# Recognizing a helical surface: a nanobody against FliJ

A helix spends most of its backbone hydrogen bonds on itself, so a binder must recognize it mainly through side chains, covering nonpolar groups without stranding polar ones. The target posing that problem here was the flagellar protein FliJ from *Buchnera aphidicola*. All structures and binding effects were computed, and none was measured.

Target sequence: MMKIQNIYLKKNKTLNQLEILTSYKKEYIKKMHAEMISGISVHCLINYQSFIVMLDHIIQENLCVIENDTKIIKESIENLTKNHINLKTWTYLNAINKQRILKIKTIKEQSINDNYTQLKFLKKDAYFNVGNNESHNISEQYD

Starting nanobody: QVQLQESGGGLVQPGGSLRLSCAASGTGSLSPFMGWYRQAPGKERELVASIYGSSYTQYAESVEGRFTISRDNVKNTLYLQMNSLKPEDTAMYYCRDEFGDSWGQGTQVTVSS

Computed backbone of the complex, before any changes:
């Protein structure tokens, strides 16, 4: 029981970190899109994309950790069935965490598709507006 | 949550160098995801550099090639090496734990001729 509780707590910490990373990536993509509309240098656009690729890598690493922890929890719950422990509580907690993971994966897939489409369009069809127009974008959204 | 304290700021001439430090204290280690931010007078705070683990780094375009972010997990310290400093680098510099949403109190960097 303590071993399962410790793995569950680790999984929750990793899920919280994934939510922060996913939100950060979402906001960063919004800032990139807004700057593309108002004019952005190719160098600035490449910097945005490199950072998004780094975030995707980190998100994928943490998803793999969660998948392993989920597998360990599932195996432990199956063993506890022999000991007549209430499986309802553990099944409910796992379903909540699964829903959180699916939401994170959906956000990741949408962001990749949007970024690829916009970058491909800009590279193929037009010169970028060249300028060193950087703004602090972490806490603000561009309309 | 990790307690963060920056140091190493000061007054420097253009072309000069400074190294900022961010010491982490408490019972934990530096977060795997750390960043340096700066805020110039009248401007919003902006990301300068970030590091995840030991190998993933990212820099703002304005500082790429001149600044280097690094960490020392034994000393529990994050660094920002700033070379070829320009007047536009003048700002209050902050370290941030990106996972815990914790900020240091800042250290002033002033680059003037």
């Amino acid at each position: 029981m303590m071993k399962i509780q410790n793995i569950y707590l680790k999984k929750n910490k990793t899920l919280n970190q994934l939510e922060i990373l996913t939100s950060y990536k979402k906001e960063y993509i919004k800032k990139m899109h807004a700057e593309m509309i108002s004019g952005i240098s190719v160098h600035c656009l490449i910097n945005y994309q490199s950072f998004i690729v780094m975030l995707d890598h980190i998100i994928q690493e943490n998803l793999c950790v969660i998948e392993n922890d989920t597998k360990i929890i599932k195996e432990s719950i199956e063993n506890l069935t022999k000991n007549h422990i209430n499986l309802k509580t553990w099944t409910y907690l796992n379903a909540i965490n699964k829903q959180r993971i699916l939401k994170i994966k959906t956000i990741k897939e949408q962001s990749i598709n949007d970024n690829y489409t916009q970058l491909k369009f800009l590279k193929k069809d037009a010169y970028f507006n060249v300028g060193n127009n950087e703004s602090h974008n972490i806490s603000e959204q561009y309309d | 949550q990790v307690q963060l304290q920056e140091s190493g700021g000061g007054l420097v001439q253009p072309g000069g160098s400074l190294r900022l430090s961010c010491a982490a204290s408490g019972t934990g280690s530096l977060s795997p995801f750390m960043g340096w931010y700066r805020q110039a007078p009248g401007k919003e705070r902006e990301l300068v550099a970030s590091i995840y683990g030991s190998s993933y780094t990212q820099y703002a375009e304005s500082v790429e090639g001149r600044f280097t972010i690094s960490r020392d997990n034994v000393k529990n310290t994050l660094y920002l090496q700033m070379n070829s400093l320009k007047p536009e680098d003048t700002a209050m510099y902050y370290c941030r734990d990106e996972f815990g949403d914790s900020w240091g109190q800042g250290t002033q960097v002033t680059v003037s001729s």

Residues are numbered sequentially along each chain, without an antibody numbering scheme. Every mutation was in the binder, and each step was compared with the working design, the best so far.

## The CDR2 flank and CDR3

Step 1 introduced T57G and Y59F into CDR2. The starting design had no reliable pose, so neither old residue had known contacts. The variant came out behind in the prediction and was dropped. It too lacked a dependable placement, leaving the decline unexplained.

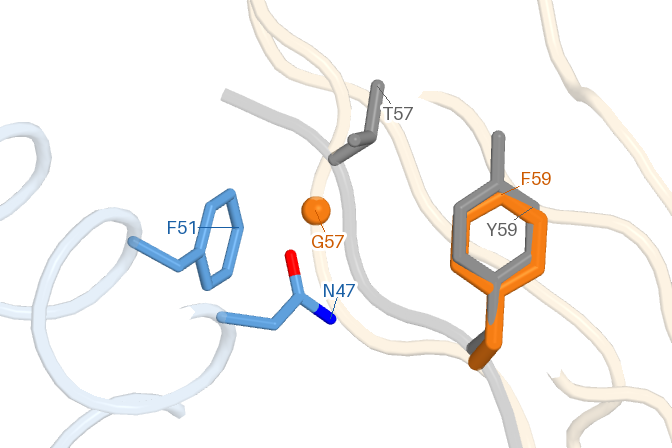
T57G and Y59F near target N47 and F51, with old side chains gray, new ones orange and target residues blue. Dashes in these pictures mark polar contacts in a single prediction; the description keeps to bonds found in a majority of the models.

Step 2 paired Y52N in CDR2 with F99Y in CDR3, again with no established contacts to lose. Predicted affinity was lower, and the starting design stayed. The binding mode remained uncertain, so no structural reason could be given.

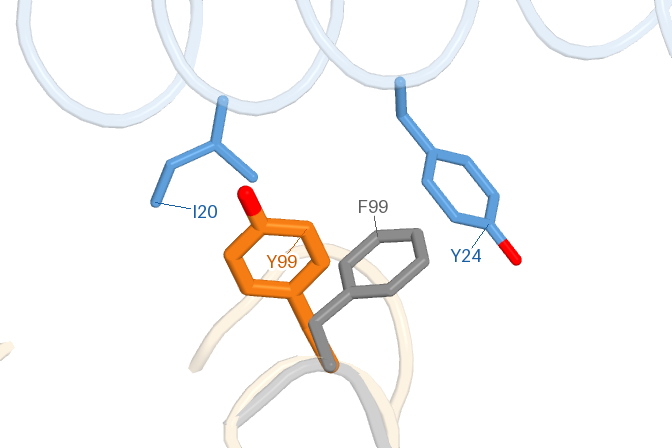
F99Y with target I20 and Y24.

Step 3 changed the CDR2 neighbors Q58Y and Y59T, whose partners were likewise unknown. The modelled interaction got much stronger, and this became the working design. A clear pose emerged, with binder Y58 against target S50 and F51 and binder T59 making no lasting contact. The new ring plausibly anchored the loop, though the two mutations were not tested apart.

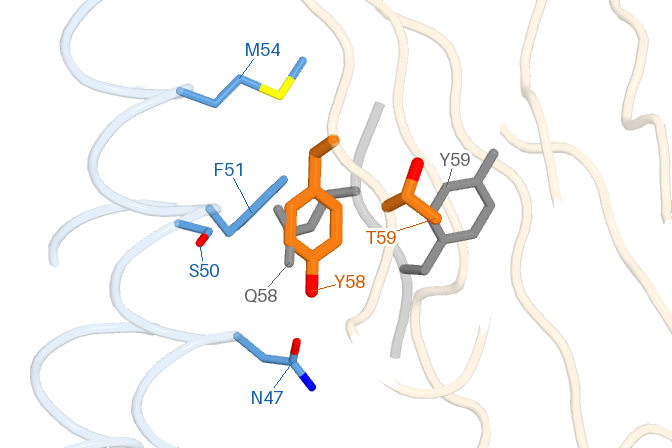
Q58Y and Y59T with target N47, S50, F51 and M54.

## CDR1 and the neighboring loops

Step 4 combined F33R and Y52F. In CDR1, F33 had lain against target L21, Y24, F51, L55 and I58, while binder Y52 touched target I58 and hydrogen-bonded to target N62. The pair was expected to hurt badly and was discarded. No reliable pose survived. Burying a charge among nonpolar groups and deleting a bonding hydroxyl could each have contributed.

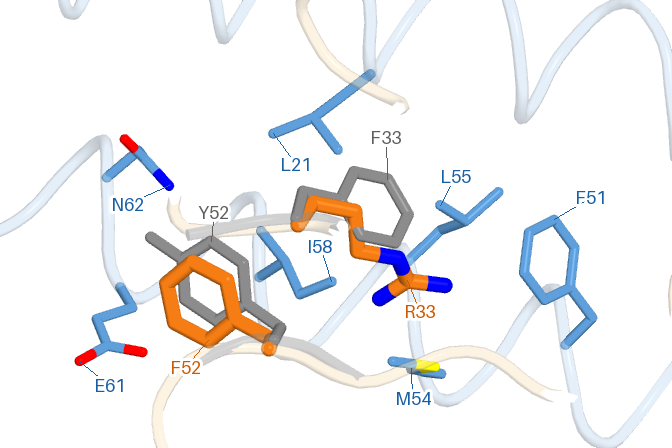
F33R and Y52F, superposed, with target L21, F51, L55, I58 and N62.

Step 5 made P32N in CDR1 and E98Y in CDR3. Binder P32 had no steady partner, whereas E98 rested on target Y24 and hydrogen-bonded to it. The result was a better predicted binder, and both mutations were kept.

Binder Y98 gave up that bond but packed on target Y24 and F51, and N32 made no regular contact. Binder F33 shifted from target Y24 to M54, and hydrogen bonds appeared from binder Y37 to target Y28 and from binder Y58 to the backbone of target N47. A ring spanning both target aromatics probably suited this spot better than a carboxylate.

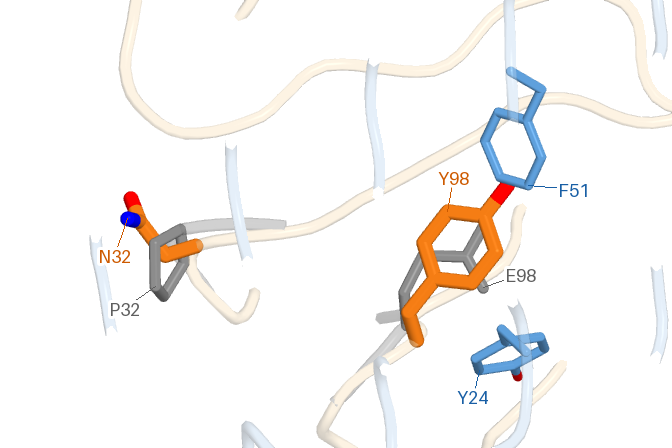
E98Y and P32N with target Y24 and F51.

Step 6 tried F33R with Y56F. Binder F33 now touched target L21, F51, M54, L55 and I58, and Y56 in CDR2 lay on target M54 and H57. Predicted affinity fell sharply, so the working design stood. The pose was lost, as in step 4, and the shared arginine, ill suited to so greasy a patch, was the likeliest cause.

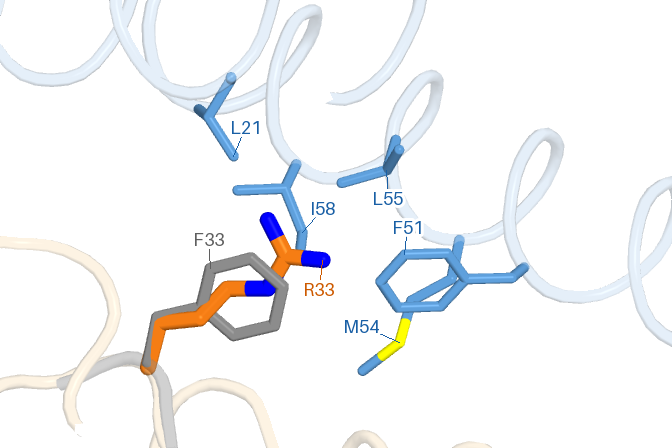
F33R, superposed, with target L21, F51, M54, L55 and I58.

Step 7 substituted leucines, F33L and F99L. Binder F33 had occupied that same patch, and F99 had covered target Q17 and L21. This variant came out far behind in the prediction and was set aside. It docked elsewhere, with binder L33 on target M32, M36 and L45 and binder L99 on target L45, I46 and Q49. Hydrophobicity alone apparently did not hold the original site, which may have needed the size or flatness of one or both rings.

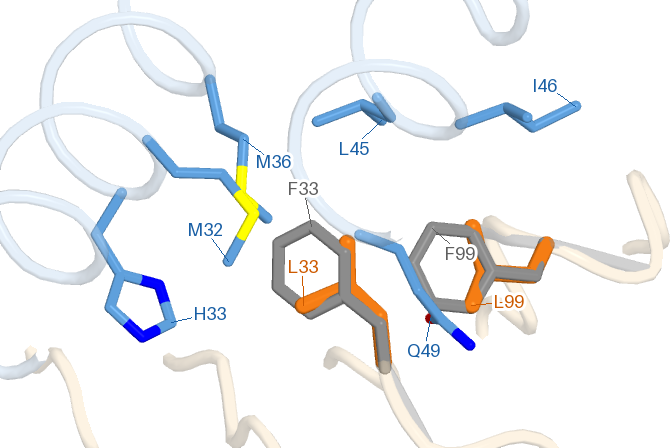
F33L and F99L, superposed, with target M32, M36, L45, I46 and Q49.

Step 8 joined F33N to R96G, replacing the ring on the nonpolar patch and a CDR3 arginine that hydrogen-bonded to target Y24. The modelled interaction became much weaker, and neither mutation was retained. The binder had no convincing placement. Asparagine would cover the patch poorly and glycine could loosen the loop, but their effects could not be separated.

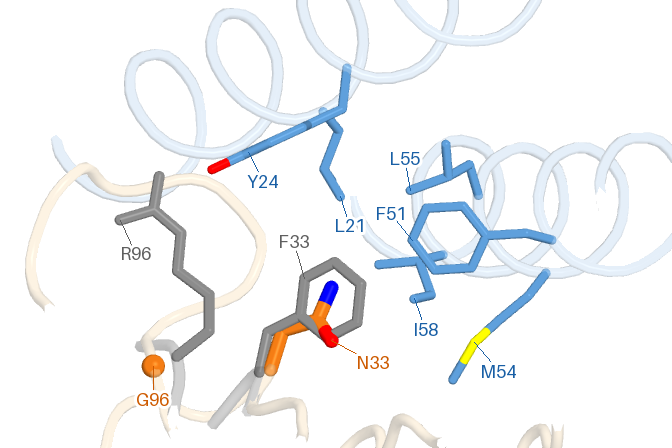
F33N and R96G, superposed, with target L21, Y24, F51, L55 and I58.

## Around target Y24, F51 and I58

Step 9 made R96S and Y98W. Binder R96 had bonded to target Y24, and binder Y98 had spanned target Y24 and F51. The variant was a far poorer predicted binder and was dropped. Its pose was unresolved. Serine may have been too short to reach the target, or tryptophan too bulky in this setting.

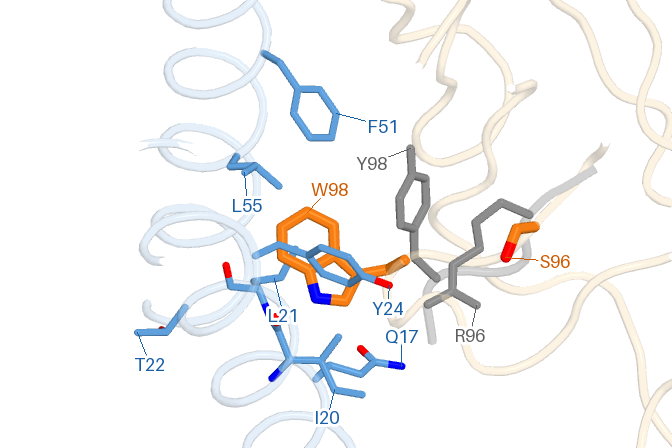
Y98W and R96S, superposed, with target L21, Y24 and F51.

Step 10 brought Y52R and Y58D. Binder Y52 had engaged target I58 and N62, while binder Y58 lay over target S50, F51 and M54 and bonded to the N47 backbone. These mutations were expected to hurt greatly, and the working design was unchanged. No clear pose remained, perhaps because charges now faced largely nonpolar surface that could not repay their lost hydration.

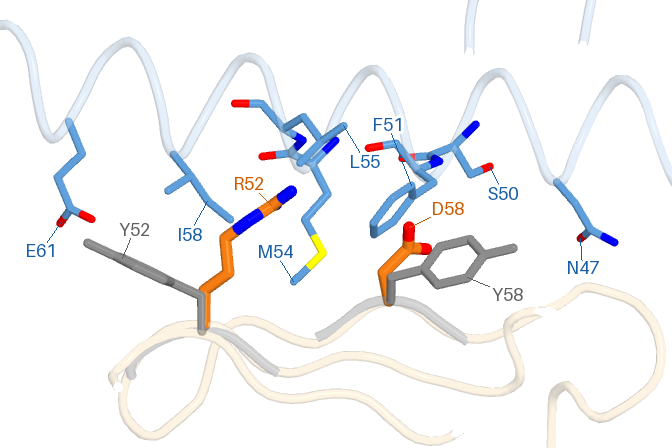
Y52R and Y58D, superposed, with target N47, S50, F51, M54 and I58.

Step 11 tested Y52D with Y98S, replacing the tyrosine at target I58 and N62 and the one at target Y24 and F51. Predicted affinity was far lower, and the pair was rejected. Again the binder found no settled position. Short polar side chains presumably could not replace the rings' packing, and the aspartate may also have been repelled by target E61.

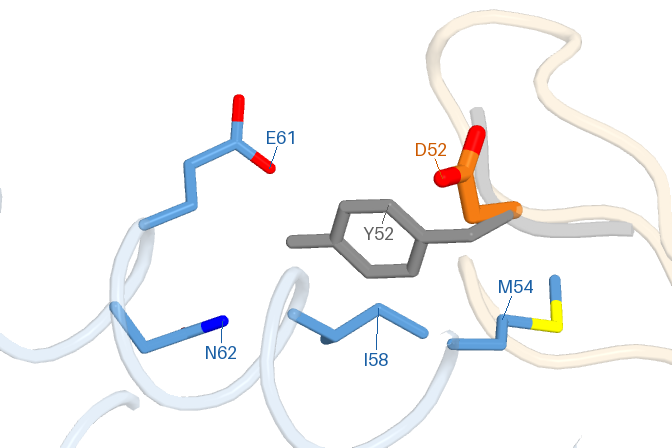
Y52D, superposed, with target M54, I58, E61 and N62.

Step 12 introduced T57M and R96F. Binder T57 had only grazed target M54, and R96 still bonded to target Y24. The variant came out ahead in the prediction and became the working design.

Binder M57 remained marginal, but F96 packed on target Y24, which now hydrogen-bonded to the backbone of binder Y98. Binder F33 and Y58 lost touch with target M54, and the Y58 bond to target N47 disappeared. Aromatic packing on Y24 was the more likely source of the gain. The arginine's charge was apparently dispensable, so its earlier replacements, glycine and serine, may have lacked bulk.

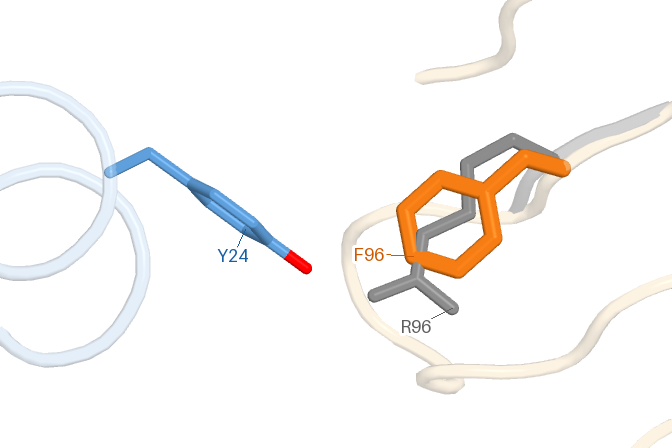
R96F with target Y24.

## The outer contacts and the target M54 face

Step 13 trimmed CDR3 with F99S and D101A. Binder F99 had covered target Q17, I20 and L21, while D101 merely brushed target Y24. The modelled interaction got weaker, and both mutations were abandoned. Binder S99 scarcely reached target I20, and A101 stayed peripheral. Binder Y52 gained target Q17 and L21, but F33 lost target F51 and I58. Removing the ring probably uncovered nonpolar surface and let the interface slip.

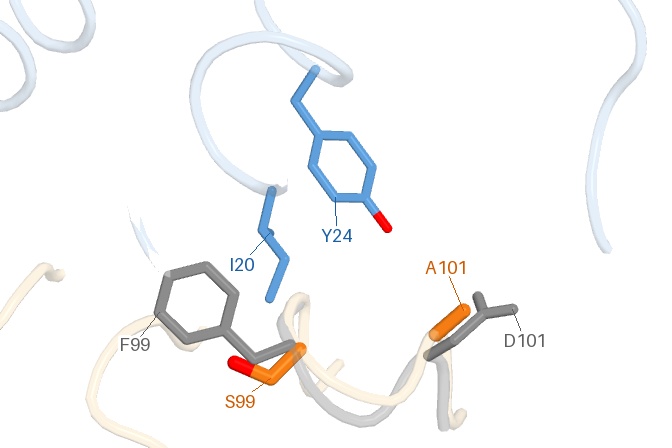
F99S and D101A, superposed, with target I20 and Y24.

Step 14 installed two amides, Y58Q and Y98N. Binder Y58 had rested on target N47, S50 and F51, and Y98 on target Y24 and F51. A much poorer predicted binder resulted, so the tyrosines stayed. Binder Q58 still touched target S50 and F51, and N98 kept its packing and backbone bond to target Y24. However, Q58 missed target N47, as did binder E61, and N98 missed target F51. The amides probably buried too little surface.

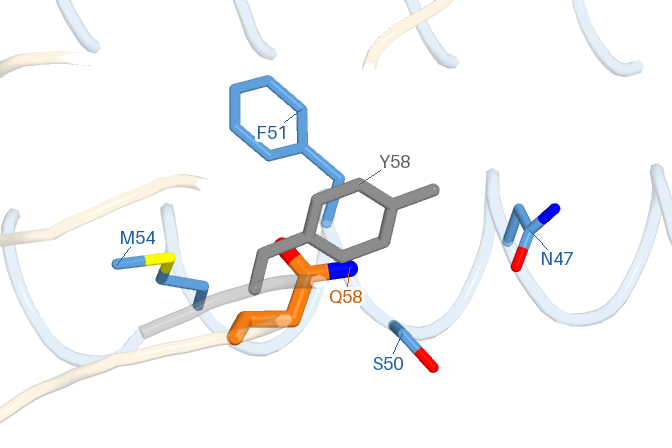
Y58Q with target N47, S50, F51 and M54.

Step 15 made S50V and I51S in CDR2. Binder S50 had packed on target M54, which binder I51 only skimmed. Predicted affinity was lower, and the variant was not kept. Binder V50 reached target F51 as well as M54, S51 had no steady contact, and F33 lost target F51 and I58. Valine may have crowded that ring, or losing isoleucine may have unsettled the loop; the contacts did not decide between these.

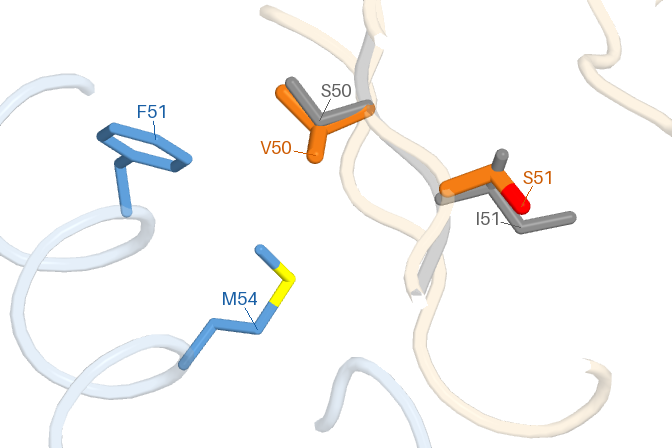
S50V and I51S, superposed, with target F51 and M54.

Step 16 combined Y56H and Y98W. Binder Y56 had lain on target M54 and H57, and Y98 on target Y24 and F51. The prediction was about level, and the working design was retained. Both new rings kept the old contacts. Binder H56 added packing on target I58 and a hydrogen bond to target E61, while W98 also reached target Y28. Why these additions brought no gain was unclear. The tolerance of tryptophan pointed toward R96S as the problem in step 9, although the surrounding residues differed.

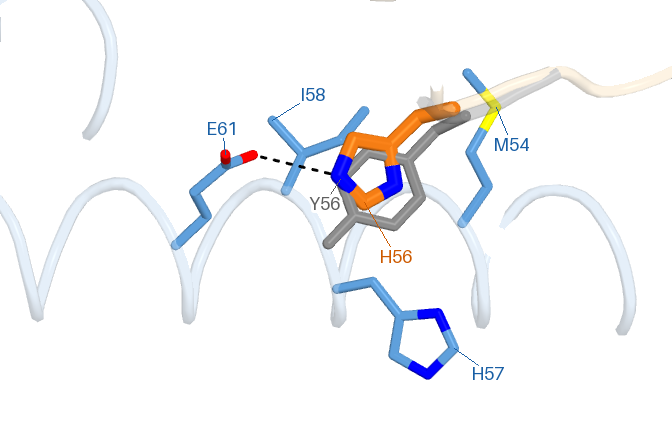
Y56H with target M54, H57, I58 and E61.

## What the surface asks of a binder

The best design was that of step 12, carrying P32N, T57M, Q58Y, Y59T, R96F and E98Y. It was a far better predicted binder than the start, with a confidently modelled interface.

Final nanobody: QVQLQESGGGLVQPGGSLRLSCAASGTGSLSNFMGWYRQAPGKERELVASIYGSSYMYTAESVEGRFTISRDNVKNTLYLQMNSLKPEDTAMYYCFDYFGDSWGQGTQVTVSS

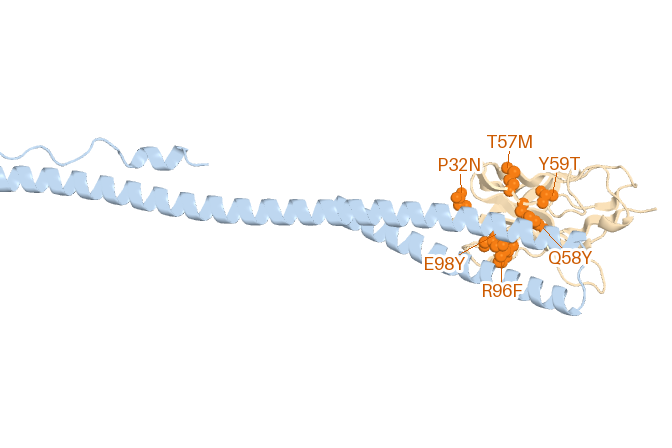
The final complex, with the target pale blue, the binder pale orange and side chains that differ from the start as orange spheres.

The predictions favored broad aromatic coverage of the helices. Binder F33 sat centrally on target L21, F51, L55 and I58. Binder F96 and Y98 enclosed target Y24, with Y98 extending to target F51, and binder F99 covered target Q17, I20 and L21. Binder Y58 lay over target N47, S50 and F51. Binder positions 56 and 98 accepted other rings, at least when changed together.

Polar groups complemented this packing, with hydrogen bonds from binder Y52 to target N62, framework Y37 to target Y28, and framework E61 to target N47 through the backbone. The predictions argued against charged or small polar replacements for the interface rings, against the double leucine swap at binder positions 33 and 99, and against a tiny side chain at 96. Because mutations came in pairs, these preferences for individual positions remain inferences.